# A minibinder interface with phosphoenolpyruvate–glycerone phosphotransferase

The target is phosphoenolpyruvate–glycerone phosphotransferase from the Terrabacteria group.

Target sequence: MSVALIIVSHSELLARGVVELAGQMTGSGVPLYAVGGTDDGLLGTSAPRISQAVQDALGQGHDALILLDLGSAAMNAALALEWLTPEQRARVQIADAPLVEGAVLAAVASLGDSPLAEVAQEAASARDMPKRLTDSA

Starting binder sequence: SKLRRVKAFFIKLFEKALAIYRRNDDPDATIAKAYLKRLRKAKTIKEARRIVEAFFRFVQVIAPGNTEVVRLVAPYSSKRFIDEAFRE

The two are predicted to dock like this:
């Protein structure tokens, strides 16, 4: 069963853009949720909306990995997890990863039906992903 | 088995692609390595096909800047070749 990715951002547009990219990396094989903005559609995060996405993924039988844009989103993500039973919480992790690169590597890992802990580790490894060009100058 | 044979072929192709990315010092080596790792663990024809198609899309559509890798995968990326390779 593929791990679902819960893309949490202060910006709904950013969350949806990351879902679009991650989806292109895998096709239709990985469940992806865009969770951006407040309940009122403003910049920020929403613990209820995070919780709803997580519970939907768990209810469909997927474990879930939460990815965050800014570290301040971690407080609402942690709050959302308090609404879960202990059994549900064991099936969810919050990734310590850059949002975009972490979502890409997590999506590829989840395409192969990897366990939640492995998908989270692949996401975290994105902090070491180079973008620099090597040149002789 | 059919799965074992088709995986062996595409794993070698992915390994060649990864070697090119690394030789070119291309940062997309990280992504290529991730796809190769998933292909090695694939347990069904359907799973292996999804991984191969996803990698080919990455190479040819999402990030086609490494023209040597694009040329490497191109002969094997047609729908006809993929349908035949993964026929069960």
């Amino acid at each position: 069963m593929s791990v679902a990715l819960i893309i949490v951002s202060h910006s709904e547009l950013l969350a949806r853009g990351v879902v679009e990219l991650a989806g292109q990396m895998t096709g239709s094989g990985v469940p992806l949720y865009a969770v951006g903005g407040t309940d009122d559609g403003l910049l920020g995060t929403s613990a209820p909306r995070i919780s709803q996405a997580v519970q939907d993924a768990l209810g469909q039988g997927h474990d879930a990995l939460i990815l965050l844009d800014l570290g301040s989103a971690a407080m609402n993500a942690a709050l959302a997890l308090e609404w879960l039973t202990p059994e549900q919480r064991a099936r969810v992790q919050i990734a310590d990863a850059p949002l975009v690169e972490g979502a890409v590597l997590a999506a590829v890992a989840s395409l192969g039906d990897s366990p939640l802990a492995e998908v989270a580790q692949e996401a975290a490894s994105a902090r070491d992903m180079p973008k620099r060009l090597t040149d002789s100058a | 088995s059919k799965l074992r044979r088709v995986k062996a072929f595409f794993i070698k192709l992915f390994e060649k692609a990864l070697a090119i990315y690394r030789r070119n010092d291309d940062p997309d080596a990280t992504i290529a390595k991730a796809y190769l790792k998933r292909l090695r663990k694939a347990k069904t024809i359907k799973e292996a096909r999804r991984i191969v198609e996803a990698f080919f899309r990455f190479v040819q559509v999402i990030a086609p800047g490494n023209t040597e890798v694009v040329r490497l995968v191109a002969p094997y990326s047609s729908k006809r070749f993929i349908d035949e390779a993964f026929r069960e």

All structures and binding outcomes here are computed predictions, with no measurements behind them.

## Helix 2 and the loop before it

The first mutant combines T30→M and I31→A in binder helix 2. Both original residues lie against target M129, and I31 also reaches target M25. Assuming the binder acquires both mutations, the complex is predicted to be much less stable. Binder M30 still meets target M129, but A31 has no lasting contact with the target. Losing the isoleucine's hydrophobic bulk is a plausible cause, although the pair does not isolate it. The starting design stays in place.

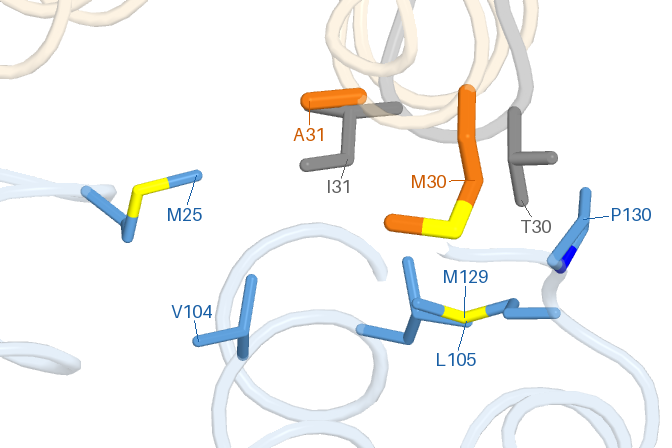
T30→M and I31→A near target M25 and M129, with old side chains in gray, new ones in orange and target residues in blue. Here and below, any dashes link polar atoms that lie close in one sampled model; the text follows the consensus of the predictions, so the two can differ.

D25→G changes a binder loop residue that only grazes target T134. This mutant is classified as affinity-enhancing in the prediction. The backbone of binder G25 now forms a hydrogen bond with the backbone of target T134. Glycine allows conformations that other residues disfavor, which probably helps the two chains line up. The D25→G mutant becomes the best design so far.

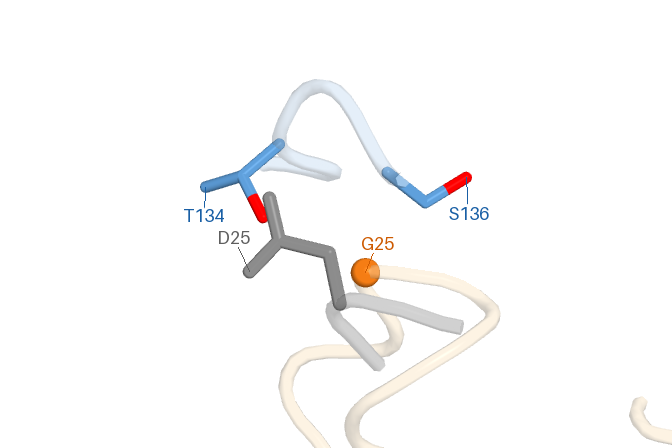
D25→G beside target T134 and S136.

## Side chains along the three helices

R57→L replaces an arginine in binder helix 3 that hydrogen-bonds to target Q24. The mutation seems to diminish predicted affinity and is not kept. Leucine makes only faint contact with the glutamine. Its side chain cannot form a hydrogen bond, so the loss suggests that this position needs a polar group.

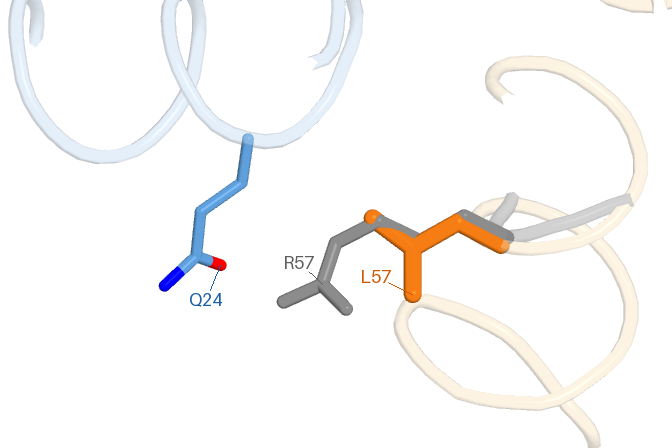
R57→L beside target Q24.

R38→P and F58→Y are made together. Binder R38 rests on target V108 and A109, hydrogen-bonds to S114 and forms a salt bridge with E118, while binder F58 sits against target M25. When the pair is introduced, the modelled complex is weaker, and neither mutation is kept. Binder P38 touches target V108 and G112, Y58 stays on target M25, and binder K37 picks up a salt bridge to target E118. Proline may strain helix 2, or the tyrosine hydroxyl may suit its nonpolar surroundings poorly.

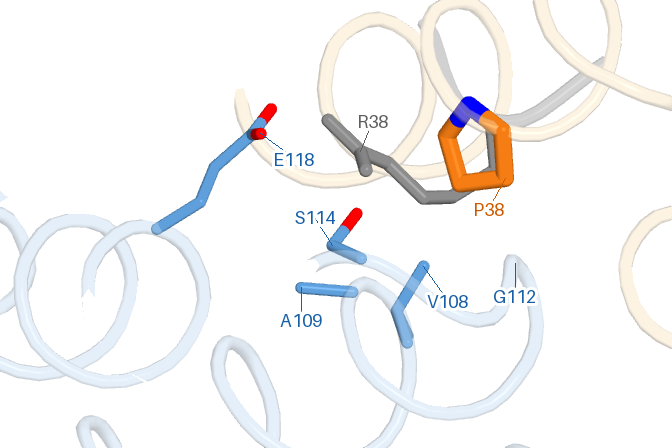
R38→P with target V108, A109, G112, S114 and E118.

P27→Y and A34→L both fall in binder helix 2, where P27 lies along target P130, K131, R132 and L133, and A34 touches target V108. The computed call for this pair is worse, so it is dropped. Binder L34 reaches target L105, V108, A109 and E122, but Y27 trades the proline's contacts for target M129, and the backbone bond to target T134 disappears. Disturbed contact with this target loop may be responsible, though crowding by the leucine is also possible.

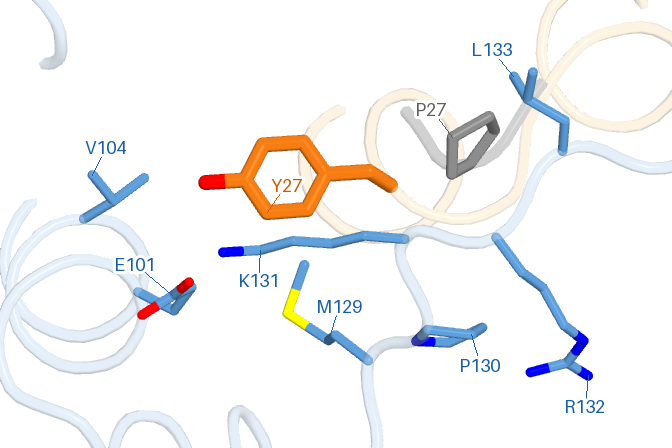
P27→Y beside the target stretch from M129 to L133.

R23→Y alters binder helix 1 at a residue that makes a backbone hydrogen bond to target S136. In this mutant, predicted target binding is essentially preserved. Tyrosine makes the same bond, presumably because a backbone contact depends little on the side chain. The best design so far retains R23.

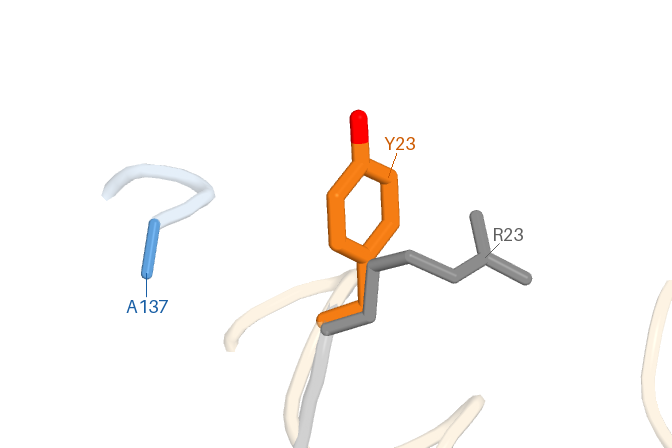
R23→Y near target A137.

## Around target M25 and the P130 loop

F58→V puts a smaller side chain in place of the binder ring that lies against target M25. Assuming the binder acquires this mutation, the complex is expected to be far less stable, and F58 stays. Valine still touches the methionine, so the contact partners alone do not explain the size of the loss. A short, branched side chain probably fills the space less completely, and valine is also less favorable in a helix.

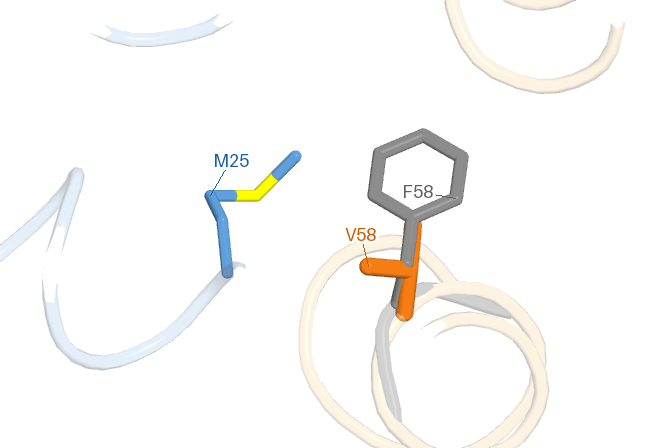
F58→V beside target M25.

P27→L replaces only the binder proline that rests along target P130 through L133. Its predicted classification is affinity-reducing, and it is set aside. Leucine keeps target P130, K131 and L133 but loses R132. Binder G25 also loses its bond to target T134, and binder I31 leaves target M129. The rigid proline ring likely sets the geometry at the start of helix 2, positioning the residues on either side.

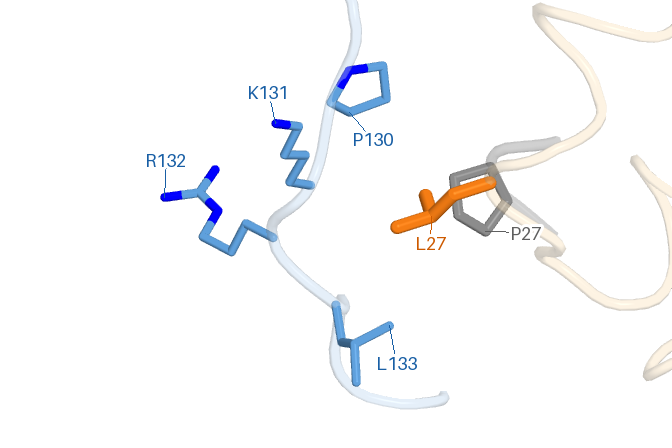
P27→L with target P130, K131, R132 and L133.

I31→L and F58→N change two binder residues that share target M25, with I31 also touching target M129. Together they seem to diminish modelled affinity sharply, and both are discarded. Binder L31 keeps both partners, whereas N58 hardly reaches target M25. Binder Y35 stops packing against that methionine, and binder P27 loses target R132. Binder R50 gains contact with target L111 and a salt bridge to target D113. A small polar residue in a hydrophobic cluster is the likelier problem, but the leucine may contribute.

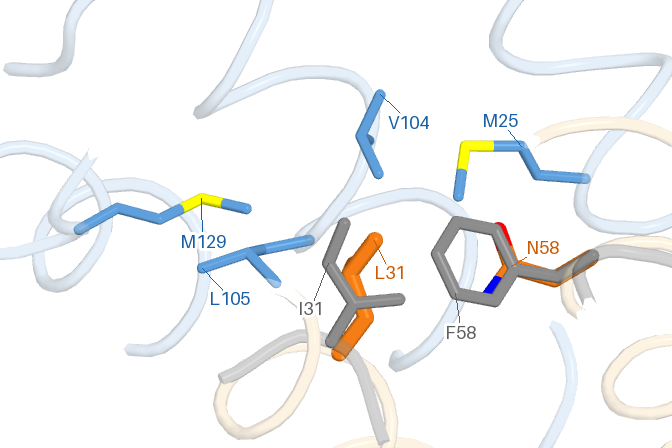
I31→L and F58→N with target M25, V104, L105 and M129.

A54→E changes an alanine in binder helix 3 that lightly brushes target M25, T26 and L111. When it is introduced, the predicted complex is much weaker, so A54 remains. The mutant cannot be placed reliably on the target, which leaves its contacts unknown. A reasonable inference is that this largely nonpolar spot has no room for a longer, charged side chain.

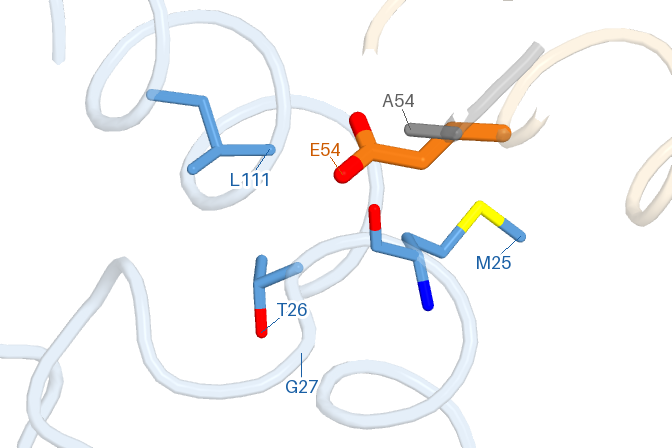
A54→E near target M25, T26, G27 and L111.

Y35→L removes a binder tyrosine that hydrogen-bonds to the backbone of target M25 and nestles against target M25, V108 and L111. The predicted call is worse, and the tyrosine is retained. Leucine holds only target V108. Binder I31 loses target M25 and binder I51 loses target L111, although binder R50 gains target L111 and D113. Tyrosine probably suits this site because its ring spans the hydrophobic patch while its hydroxyl satisfies a backbone group.

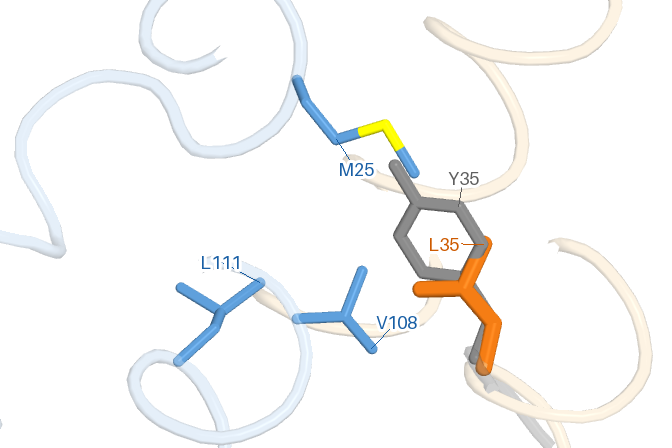
Y35→L with target M25, V108 and L111.

## The target's acidic edge and the M129 region

G25→H and R38→W are paired next. Binder G25 supplies the backbone bond to target T134, and binder R38 contacts target V108, A109, S114 and E118. In this mutant, computed target binding is greatly diminished, and neither change is carried forward. Binder H25 merely skims target L133, T134 and D135. Binder W38 lies against target V108, A109, S114 and E122 without the arginine's polar bonds, while binder R50 again engages target L111 and D113. The lost backbone bond, the tryptophan's bulk or both could account for the drop.

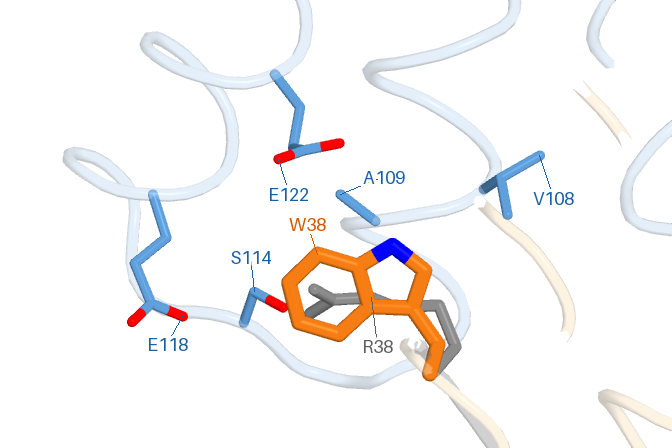
R38→W with target V108, A109, S114, E118 and E122.

P27→V and R38→L replace the binder proline on target P130 through L133 and the binder arginine bonded to target S114 and E118. Assuming the binder takes on both, the modelled complex is much less stable, so the pair is rejected. Binder V27 touches target M129 and K131, and L38 touches target V108 and G112. Binder T30 gains target L105, but the bond to target T134 breaks, binder I31 shifts from target M25 to V104, and binder I51 leaves target L111. Such widespread changes suggest that the binder sits differently, with neither mutation singled out as the cause.

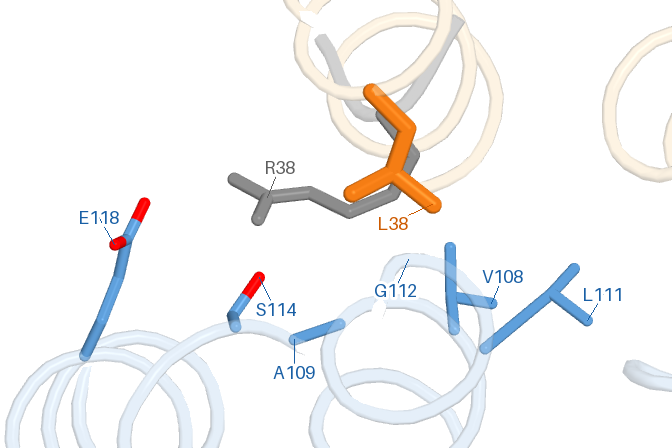
R38→L with target V108, G112, S114 and E118.

E47→V changes a glutamate in binder helix 3 that touches target G112 and lies close to the negatively charged target D113. The prediction classifies this mutant as affinity-enhancing. Valine keeps the contact with target G112, binder R50 meets target L111 and forms a salt bridge with D113, and binder R38 adds a salt bridge to target E122. Relief of charge repulsion is the likely reason, since the same R50 contacts also appear in mutants that fare poorly. E47→V joins D25→G in the best design so far.

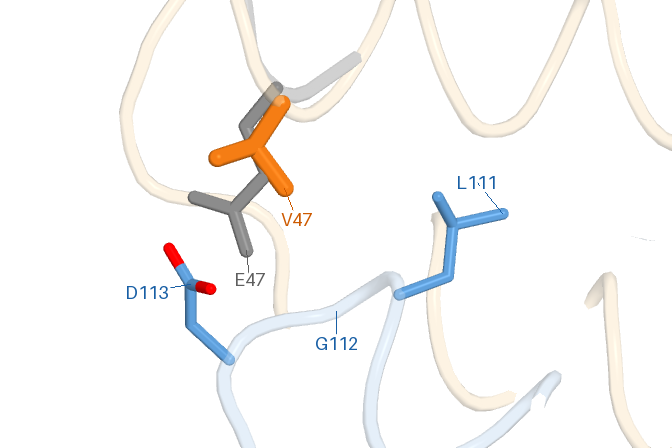
E47→V beside target L111, G112 and D113.

T30→Y enlarges a binder residue that rests on target M129. The mutation seems to leave predicted affinity about intact. Tyrosine touches target L105, D128, M129 and P130 and hydrogen-bonds to the backbone of target S125, but binder I31 loses both target M25 and M129. The gains and losses may simply cancel. The best design so far keeps T30.

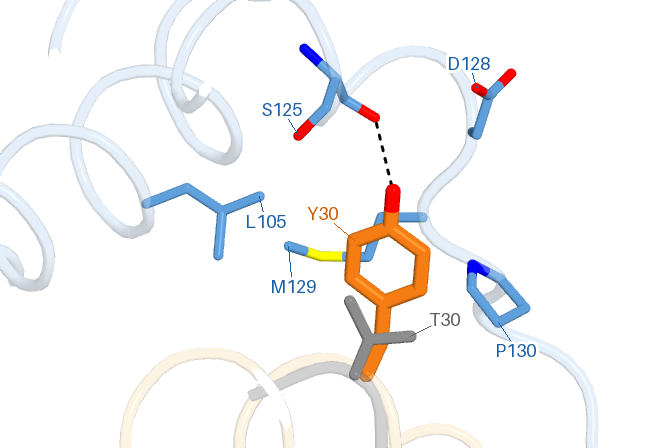
T30→Y with target L105, S125, D128, M129 and P130.

R38→A and R57→H replace two binder arginines. At this point R38 touches target V108, A109 and G112, hydrogen-bonds to S114 and forms salt bridges with E118 and E122, while R57 hydrogen-bonds to target Q24. When both mutations are introduced, the predicted complex is tighter, and both are kept. Binder H57 preserves the bond to target Q24, whereas A38 has only glancing contact with target V108 and G112. Binder T30 and A34 gain packing against target L105 and V108, respectively, and binder R50 hydrogen-bonds to target S2. A small, helix-favoring alanine may let helix 2 settle more closely, but neither mutation can take the credit alone.

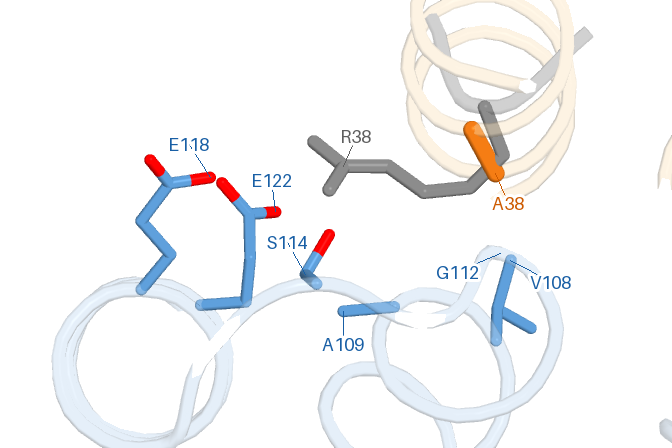
R38→A with target V108, A109, G112, S114, E118 and E122.

## The whole interface

The best design overall carries D25→G, R38→A, E47→V and R57→H, and it is predicted to bind far better than the starting design.

Its sequence: SKLRRVKAFFIKLFEKALAIYRRNGDPDATIAKAYLKALRKAKTIKVARRIVEAFFHFVQVIAPGNTEVVRLVAPYSSKRFIDEAFRE

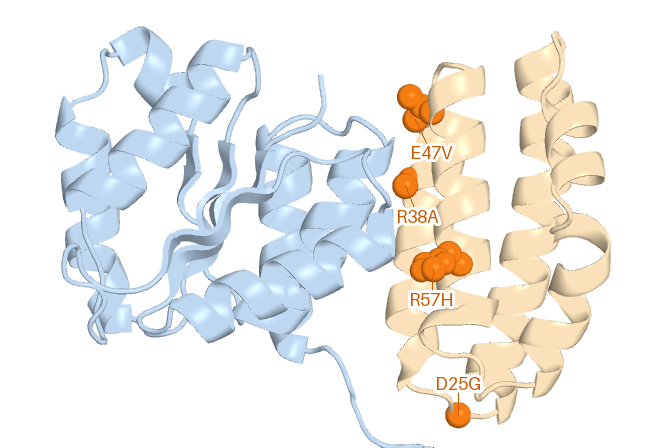
The whole final complex, with the target in pale blue, the binder in pale orange and the side chains that differ from the start as orange spheres.

The predictions favor a hydrophobic center over target M25, V108 and L111, supplied by binder I31, Y35, I51, F58 and I62. Single mutations support the aromatic residues at 35 and 58 most directly. Beside them, binder position 54 does much better with alanine than with glutamate.

Along the target loop from P130 to T134, the predictions favor glycine at binder position 25 for a backbone hydrogen bond and proline at 27 for packing. Toward the edges, they favor a hydrogen-bonding side chain at binder position 57 for target Q24, and an uncharged residue at 47 while binder R50 pairs with target D113. Alanine serves at binder position 38, at least alongside H57, and binder K37 and K41 still pair with target E122 and E118.

The changes to avoid are shrinking the central aromatic residues, replacing binder P27, putting leucine opposite target Q24, and placing negative charge at binder positions 47 or 54. Extra contacts from a larger side chain bring no predicted benefit here when a neighbor loses its own.